The binder, a nanobody, covered a largely helical surface of an Immunity protein 30 domain-containing protein from Clostridium, where nonpolar side chains lay among acidic residues and lysines. All structures and binding outcomes described here were computed, with no experimental measurement behind them.

Target sequence: MNNGVFVKNCKNMSLKLFEVMEIEFEDSTEFDRQMLAMFSFGMISAYGMEEKVAVDVVSVTTEYVLIKVFKYSKEQAKTFLKLLINSTKKEQNPTYYRIIHEGIEMYYEYAKDECDKMFDRIMKMYLAFKKK

Starting nanobody: QVQLQESGGGLVQPGGSLRLSCAASGFTDRNSLLSWVRQAPGEGREWVSSIAVRNGSKFYAKSVKGRFTIARDNVKNTLYLLMDSLKSDDTAVYYCAKESRPFSDEIESWGQGTQVTVSS

Predicted starting complex, target first:
């Protein structure tokens, strides 16, 4: 797959999360953005694996999405990307690992346009993370 | 402004059943999450169950899954909690609550609460 097409598709996939939740970015909180960004990383990783995209392209694409979709500064996006990559190991951050893993599963719901299942998956993590 | 009024609490024996009702007045946004939350004496508030207004999806705390059922009557604008196989641990004041967004950290509106007591 052409890297330009991969980046475009990942941007659109990440923007879809705001559409699925029916929230405007301007109304989102930092908690909302961090949660959705972790889901986005999971989805981008799953999509990259399916399309056999190189790991460094997945990383650069994730950084681009953090800046363009989630509006992080370049410095913030580099820091958050490092945290996301480290959190692919369960022992490093079990909570973030779980959200990223849910994002991996949600990619297949996205690919089938199963928006209600995506909504339910995000809500399940919200309730587990916020309500215990 | 949404107003919430709980009813249906009472004294019940272990293994018994109750149905709680929450009458909601005012506007309920389709992105709202409607919840039951309980508070035992001397304890913090514990989330019990939620229903998403948008699609009717239901969510349960581990402690009540399989025993409690949340439901909503859209015509009457009433939230229900059907409680079966009640245990002494279920003794609490039960509140219904509304969150205006699925990600909100804060509950926007609370009811007055209804007492549920499970005792021999």
């Amino acid at each position: 797959m052409n890297n330009g097409v991969f980046v475009k598709n990942c941007k659109n996939m990440s923007l879809k999360l705001f559409e699925v939740m029916e929230i405007e970015f301007e109304d989102s909180t930092e908690f909302d953005r961090q949660m959705l960004a972790m889901f986005s990383f999971g989805m981008i990783s799953a999509y990259g694996m399916e399309e056999k995209v190189a790991v460094d392209v997945v990383s650069v694409t994730t950084e681009y999405v953090l800046i363009k979709v989630f509006k992080y500064s370049k410095e913030q996006a580099k820091t958050f990307l490092k945290l996301l990559i480290n959190s692919t190991k369960k022992e490093q951050n079990p909570t973030y690992y779980r959200i990223i893993h849910e994002g991996i599963e949600m990619y297949y719901e996205y690919a089938k346009d199963e928006c209600d299942k995506m909504f339910d998956r995000i809500m399940k993590m919200y309730l587990a993370f916020k309500k215990k | 402004q949404v107003q919430l009024q709980e009813s249906g609490g009472g004294l019940v024996q272990p293994g018994g059943s109750l149905r709680l009702s929450c009458a909601a007045s005012g506007f309920t946004d389709r992105n709202s999450l409607l919840s039951w939350v309980r508070q035992a004496p001397g304890e913090g508030r514990e989330w019990v169950s939620s229903i998403a207004v948008r699609n009717g999806s239901k969510f349960y705390a581990k402690s009540v899954k399989g025993r409690f059922t949340i439901a909503r009557d859209n015509v009457k604008n009433t939230l229900y909690l059907l409680m079966d196989s009640l245990k002494s641990d279920d003794t609490a004041v039960y509140y219904c609550a509304k969150e205006s967004r699925p990600f909100s950290d804060e509950i926007e509106s609370w009811g007055q609460g209804t007492q549920v007591t499970v005792s021999s």

Numbering is sequential along each chain and follows no antibody scheme. At the outset, the binder's CDR2 loop lay against target Phe119, Asp120, Met123 and Leu127. CDR3 reached a patch around target Met21, Leu36 and Tyr126, while CDR1 formed a salt bridge with target Glu22. Each mutant was made from, and compared with, the best design so far, termed the baseline.

## Mutant 1: Glu99 to Tyr

When Glu99 in CDR3 was changed to Tyr, predicted binding went up. The glutamate had hydrogen-bonded to target Tyr126 and paired with target Lys131, whereas the tyrosine found no lasting partner. Binder Phe103 gained a backbone hydrogen bond to Tyr126, and binder Pro102 left target Met21, so the benefit may have been indirect. The substitution was carried forward.

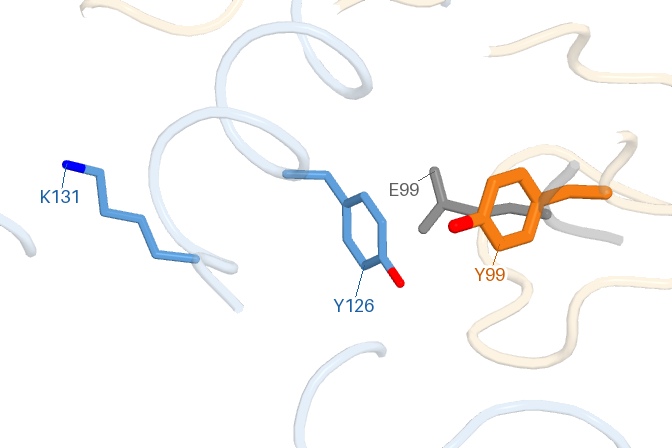
Glu99 to Tyr, with the old side chain in gray, the new one in orange, and target Tyr126 and Lys131 in blue. Here and below, any dashes link polar atoms that lie close in one sampled model; the description keeps to bonds found in a majority of the models.

## Mutant 2: Phe59 to Asp

The predicted consequence of Phe59 to Asp in CDR2 was greatly weakened binding. The ring had rested on target Met123, Lys124 and Leu127, and without it the binder could not be placed reliably. A short, charged side chain probably suited this largely nonpolar patch poorly. Phe59 was retained.

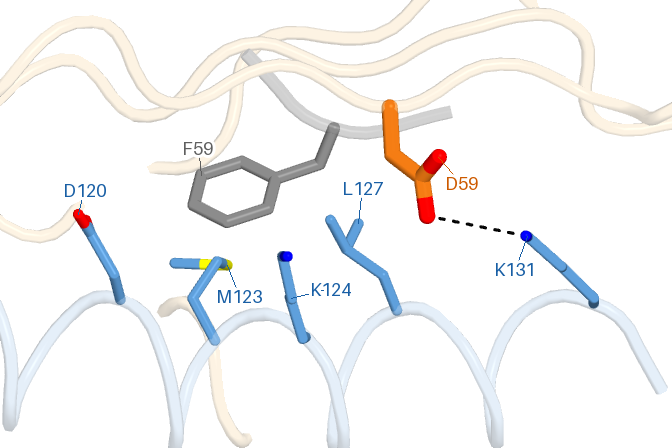
Phe59 to Asp, with target Asp120, Met123, Lys124 and Leu127.

## Mutant 3: Pro102 to Lys

The Pro102 to Lys mutant had far lower computed affinity than the baseline and was discarded. This CDR3 proline had sat against target Phe119 and Met123, but lysine held no persistent contact. Although new contacts arose elsewhere, binder Phe103 lost target Met21, Ile23 and Asp32, suggesting that proline also positioned its neighbor.

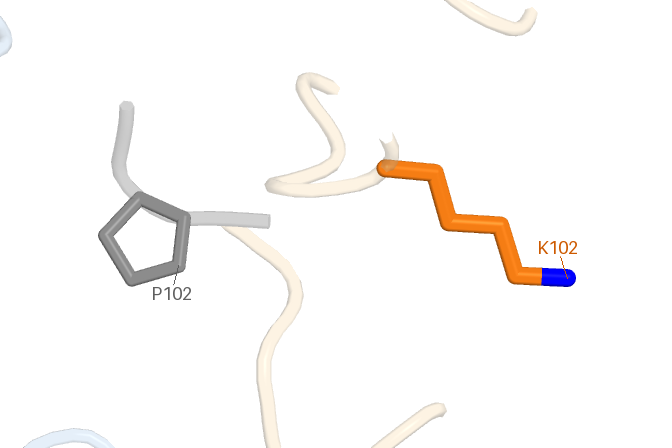
Pro102 to Lys, with the old binder superimposed on the new pose.

## Mutant 4: Phe103 to Met

When Phe103 in CDR3 was changed to Met, modelled binding rose, giving a new baseline. Methionine kept the packing against target Met21, Asp32 and Tyr126 but gave up Ile23, Leu36, Ile122 and the backbone hydrogen bond to Tyr126. These losses did not explain the gain; a flexible chain may simply have fitted with less strain.

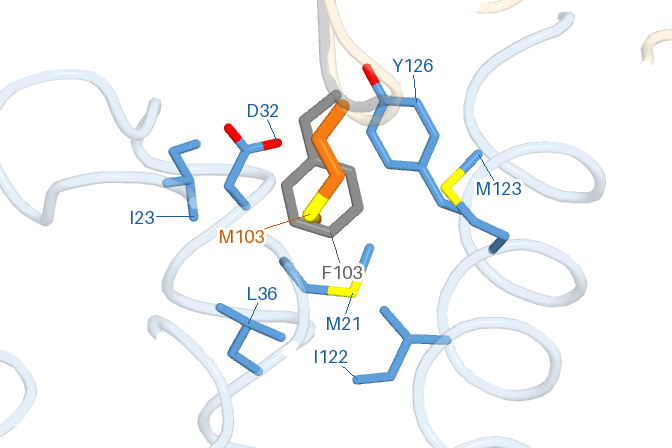
Phe103 to Met, with target Met21, Ile23, Asp32, Leu36, Ile122 and Tyr126.

## Mutant 5: Asn31 to Lys and Pro102 to Val

The expected result of Asn31 to Lys with Pro102 to Val was essentially unchanged binding. In CDR1, lysine only grazed target Glu22, as asparagine had. Valine, compact and nonpolar like proline, preserved the contacts with target Phe119 and Met123, while binder Asp105 stopped packing against target Lys130. Neither substitution was kept.

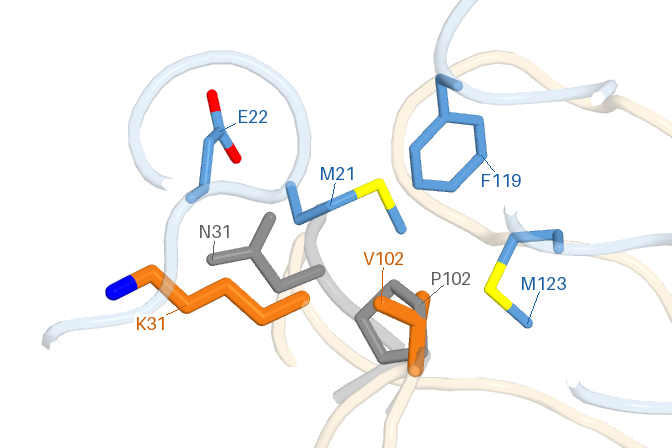
Asn31 to Lys and Pro102 to Val, with target Met21, Glu22, Phe119 and Met123.

## Mutant 6: Ser104 to Val

The Ser104 to Val mutant fell far below the baseline in predicted affinity and was set aside. The backbone hydrogen bond from this CDR3 position to target Tyr126 survived. However, binder Arg101 lost its hydrogen bond to the backbone of target Asp27, and binder Asp105 its packing against target Lys130. The branched side chain may have disturbed the surrounding loop.

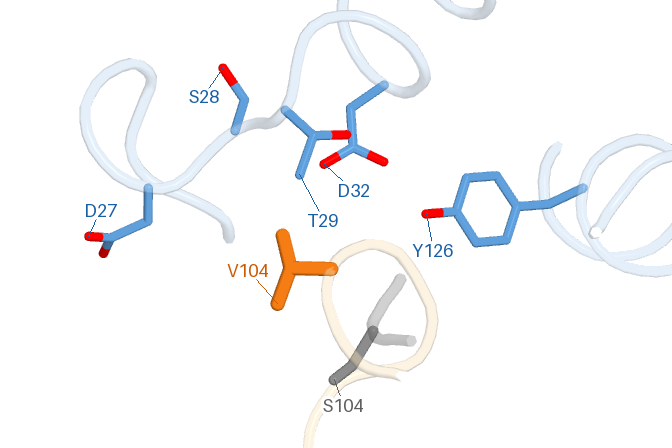
Ser104 to Val, with target Asp27, Thr29, Asp32 and Tyr126.

## Mutant 7: Phe59 to Tyr

When Phe59 was changed to Tyr, computed binding went down. The ring still lay on target Met123, Lys124 and Leu127, and a hydrogen bond replaced its packing against target Asp120, but binder Asn55 lost contact with target Phe119. The new bond perhaps failed to repay the cost of accommodating a hydroxyl. The baseline stood.

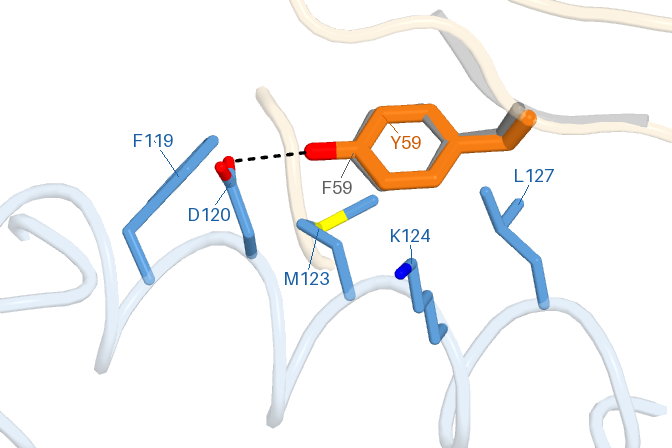
Phe59 to Tyr, with target Phe119, Asp120, Met123, Lys124 and Leu127.

## Mutant 8: Phe59 to Asn

The modelled consequence of Phe59 to Asn was much weaker binding, and the mutant was dropped. Where phenylalanine had spanned target Asp120, Met123, Lys124 and Leu127, asparagine reached only Leu127. Binder Asp105 also ceased packing against target Lys130. Together with the aspartate and tyrosine results, this suggested a preference for a large, wholly nonpolar side chain.

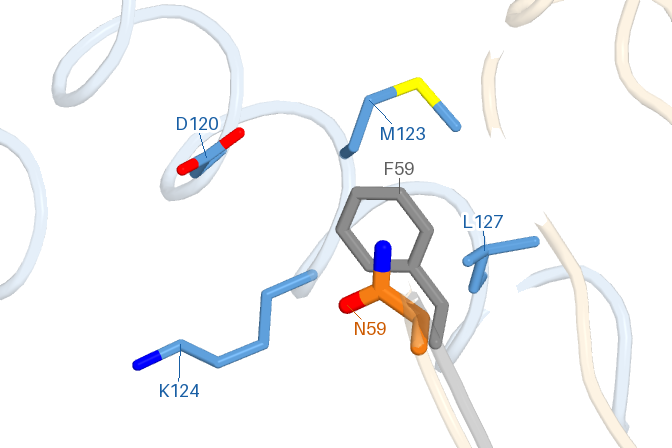
Phe59 to Asn, with target Asp120, Met123, Lys124 and Leu127.

## Mutant 9: Arg54 to Ile and Asp105 to Tyr

The mutant combining Arg54 to Ile and Asp105 to Tyr had far lower predicted affinity than the baseline. In CDR2, Arg54 had hydrogen-bonded to the backbone of target Val20 and leaned on target Phe119; in CDR3, Asp105 had formed a salt bridge with target Lys130. With both charges removed, no dependable binding arrangement emerged. The effects could not be separated, and neither substitution was adopted.

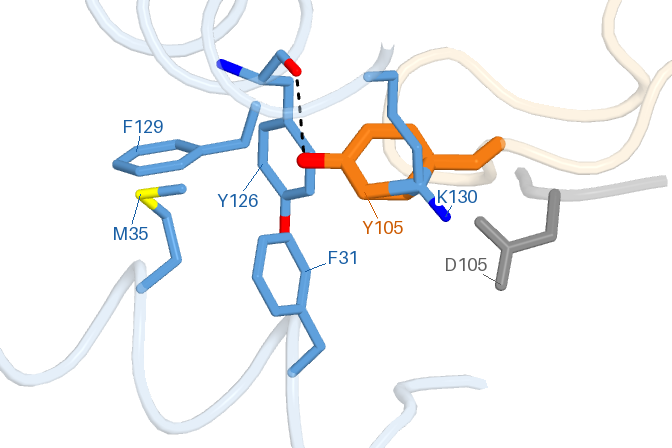
Asp105 to Tyr, with target Phe31, Met35, Tyr126, Phe129 and Lys130.

## Mutant 10: Pro102 to His

When Pro102 was changed to His, expected binding dropped sharply. The binder shifted, and histidine met target Ile23 instead of Phe119 and Met123. Binder Ser104 gained a backbone hydrogen bond to target Lys130, but binder Arg101, Met103 and Asp105 all lost interactions. Like lysine, histidine seemed too large or polar for this site, and proline stayed.

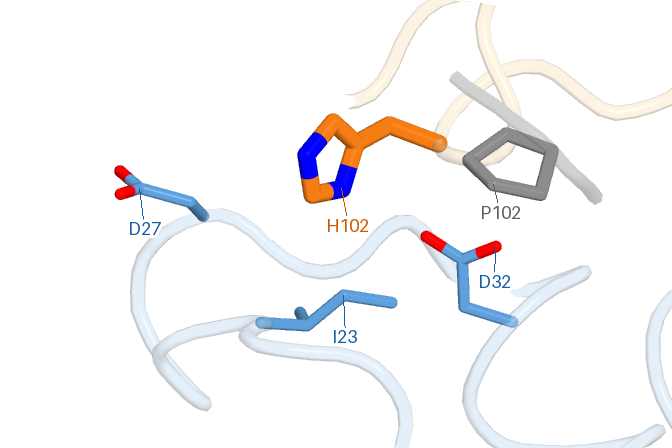
Pro102 to His, with the old binder superimposed on the new pose beside target Ile23, Asp27 and Asp32.

## Mutant 11: Asn31 to Leu and Ile107 to Val

The predicted effect of Asn31 to Leu with Ile107 to Val was stronger binding, and both entered the baseline. Leucine packed against target Glu22, which asparagine had only brushed, while CDR3 position 107 had no stable target contact before or after. Binder Arg54 gained a salt bridge with target Asp116, although the hydrogen bond from Arg101 to the target Asp27 backbone and the packing of Asp105 against target Lys130 were lost. Leucine may have exploited the glutamate's aliphatic stem, but neither substitution was tested alone.

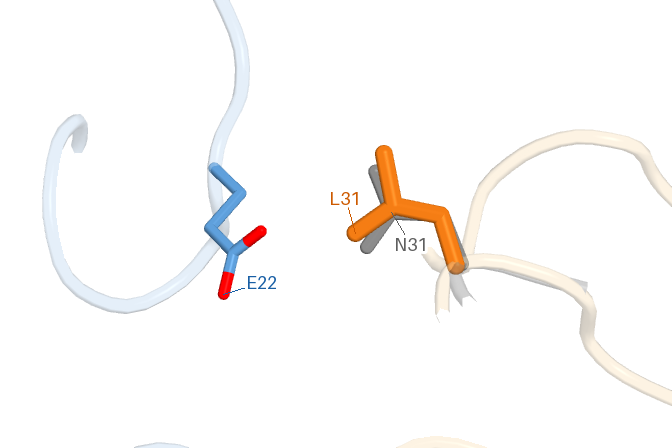
Asn31 to Leu, with target Glu22.

## Mutant 12: Met103 to Leu

The Met103 to Leu mutant had lower modelled affinity than the baseline and was not kept. Leucine added contact with target Ile23 and a backbone hydrogen bond to target Tyr126, which also bonded to binder Asp105. It lost target Leu36, which methionine reached in this baseline. An unbranched chain may have followed this surface more comfortably.

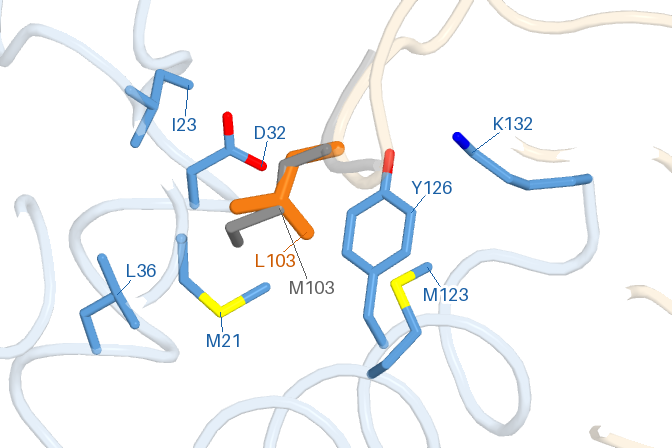
Met103 to Leu, with target Met21, Ile23, Asp32, Leu36 and Tyr126.

## Mutant 13: Ser50 to Trp and Met103 to Trp

When Ser50 to Trp and Met103 to Trp were applied together, predicted binding fell steeply. In CDR2, Trp50 pressed against target Leu127 and Lys131, where serine had only skimmed Leu127. Trp103 exchanged target Asp32 and Leu36 for Ile23. New contacts formed with target Lys130, but binder Trp47, Arg54 and Asn55 lost interactions with target Leu127, Asp116 and Asp120, respectively. Either bulky ring could have crowded the interface, and both were rejected.

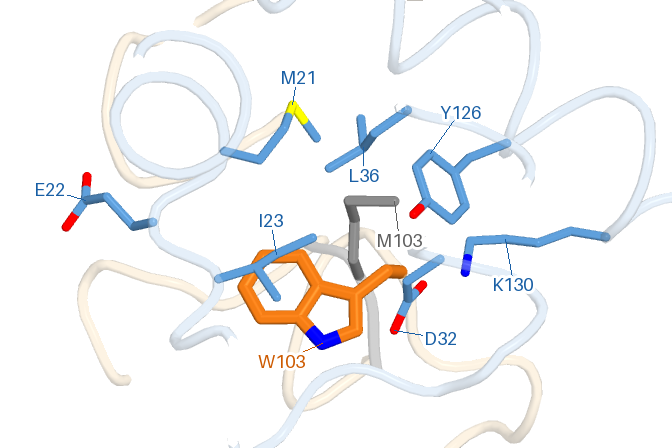
Met103 to Trp, with target Met21, Ile23, Asp32, Leu36 and Tyr126.

## Mutant 14: Arg101 to Ser

The computed consequence of Arg101 to Ser in CDR3 was greatly weakened binding. Arginine had formed a salt bridge with target Asp27, whereas the short, neutral serine had no consistent partner. Binder Met103 traded target Leu36 for Ile23, and the backbone hydrogen bond to target Tyr126 passed from binder Ser104 to Met103. Arginine was retained.

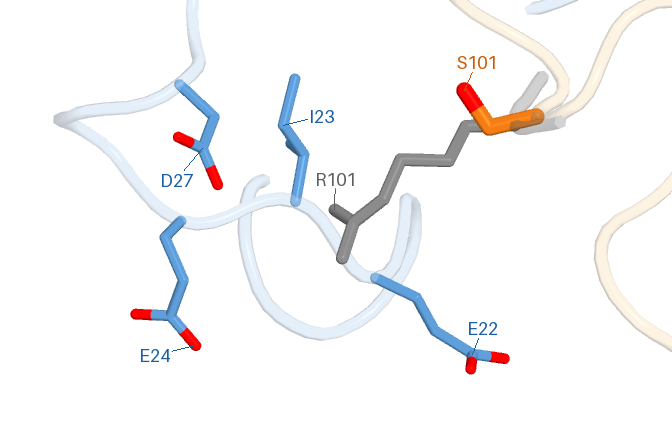
Arg101 to Ser, with target Glu22, Ile23, Glu24 and Asp27.

## Mutant 15: Leu31 to Phe and Arg101 to Lys

The mutant carrying Leu31 to Phe and Arg101 to Lys had lower expected affinity than the baseline and was discarded. Phenylalanine still rested on target Glu22, but lysine scarcely reached target Asp27, and binder Met103 lost target Leu36. Positive charge alone appeared insufficient to hold the salt bridge, although phenylalanine may also have contributed to the decline.

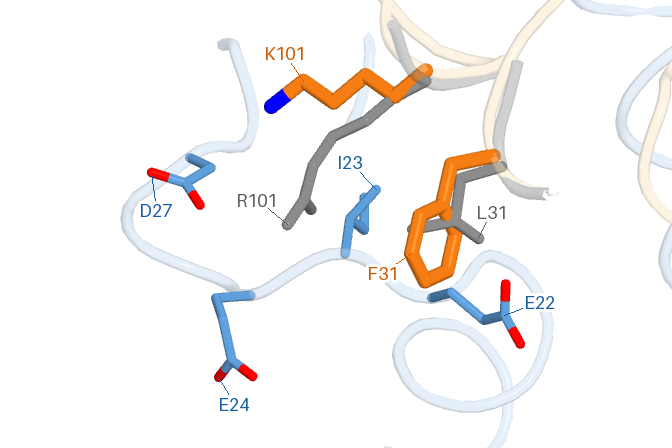
Leu31 to Phe and Arg101 to Lys, with target Glu22, Ile23, Glu24 and Asp27.

## Mutant 16: Arg101 to Tyr

When Arg101 was changed to Tyr, modelled binding went down sharply. Packing against target Ile23 replaced the salt bridge with target Asp27, and binder Met103 gained a backbone hydrogen bond to target Tyr126. These contacts apparently could not compensate for the lost charge pair, and the baseline was unchanged.

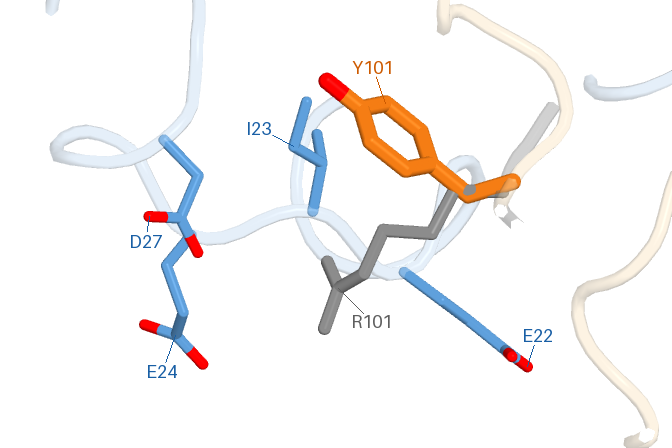
Arg101 to Tyr, with target Glu22, Ile23, Glu24 and Asp27.

## Mutant 17: Ala52 to Ile and Ser104 to Tyr

The predicted result of Ala52 to Ile with Ser104 to Tyr was much weaker binding. Ala52 in CDR2 had sat against target Phe119, and the binder's Ser104 backbone had hydrogen-bonded to target Tyr126 and Lys130. The mutant's position on the target was uncertain. Either larger side chain might have lacked room, and neither was carried forward.

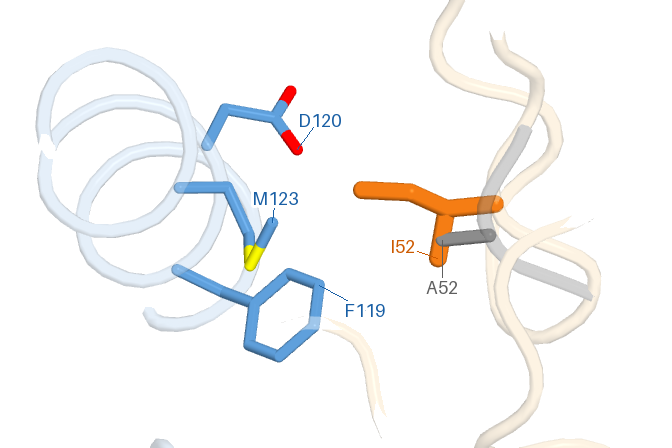
Ala52 to Ile, with target Phe119, Asp120 and Met123.

## Mutant 18: Arg30 to Leu

The Arg30 to Leu mutant had far lower computed affinity than the baseline and was rejected. The salt bridge from CDR1 to target Glu22 disappeared, and leucine made no sustained contact. A potentially repulsive approach of binder Lys65 to target Lys124 also vanished, but the lost attraction seemed to matter more.

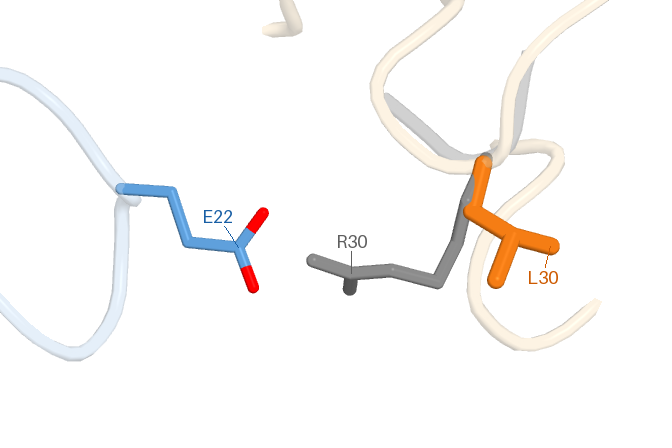
Arg30 to Leu, with target Glu22.

## Final design and target preferences

The best design overall was mutant 11, which combined Asn31 to Leu, Glu99 to Tyr, Phe103 to Met and Ile107 to Val. It was predicted to bind far better than the starting nanobody, and its interface was modelled with confidence.

Final nanobody: QVQLQESGGGLVQPGGSLRLSCAASGFTDRLSLLSWVRQAPGEGREWVSSIAVRNGSKFYAKSVKGRFTIARDNVKNTLYLLMDSLKSDDTAVYYCAKYSRPMSDEVESWGQGTQVTVSS

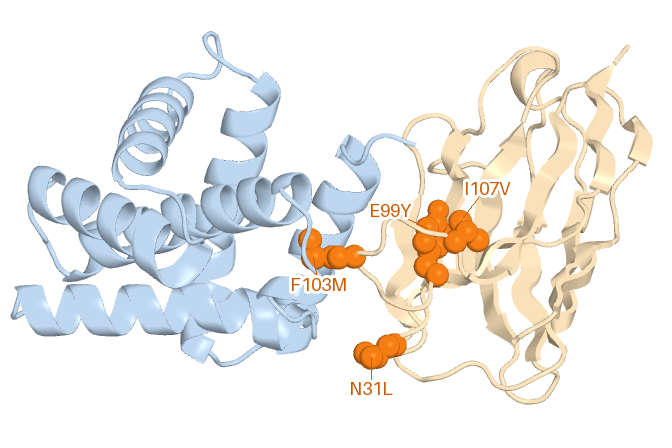
The whole final complex, with the target in pale blue, the binder in pale orange and side chains differing from the start as orange spheres.

The predictions favored a closely fitted nonpolar center. On the target helix bearing Phe119, Met123 and Leu127, this meant phenylalanine at binder position 59 and a compact residue at 102, preferably proline, although valine was tolerated in a double mutant. Binder Leu33, Trp47 and Ala52 completed this packing. At binder position 103, facing target Met21, Leu36 and Tyr126, flexible methionine was preferred to phenylalanine or leucine.

Around that center, the predictions favored arginines at binder positions 30 and 101, opposite target Glu22 and Asp27, and a small serine at 104. Binder Arg54 also paired with the acidic rim, and binder Asn55 and Ser57 hydrogen-bonded to target Asp120, although their individual contributions were not isolated. Tyrosine at binder position 99 helped without a lasting target contact, and Leu31 with Val107 helped as a pair.

The changes to avoid, according to the predictions, were polar groups at binder position 59, large polar residues at 102, removal of the rim arginines, and added bulk at 104 or at 50 and 103 together. Additional contacts were not in themselves a sign of better predicted binding.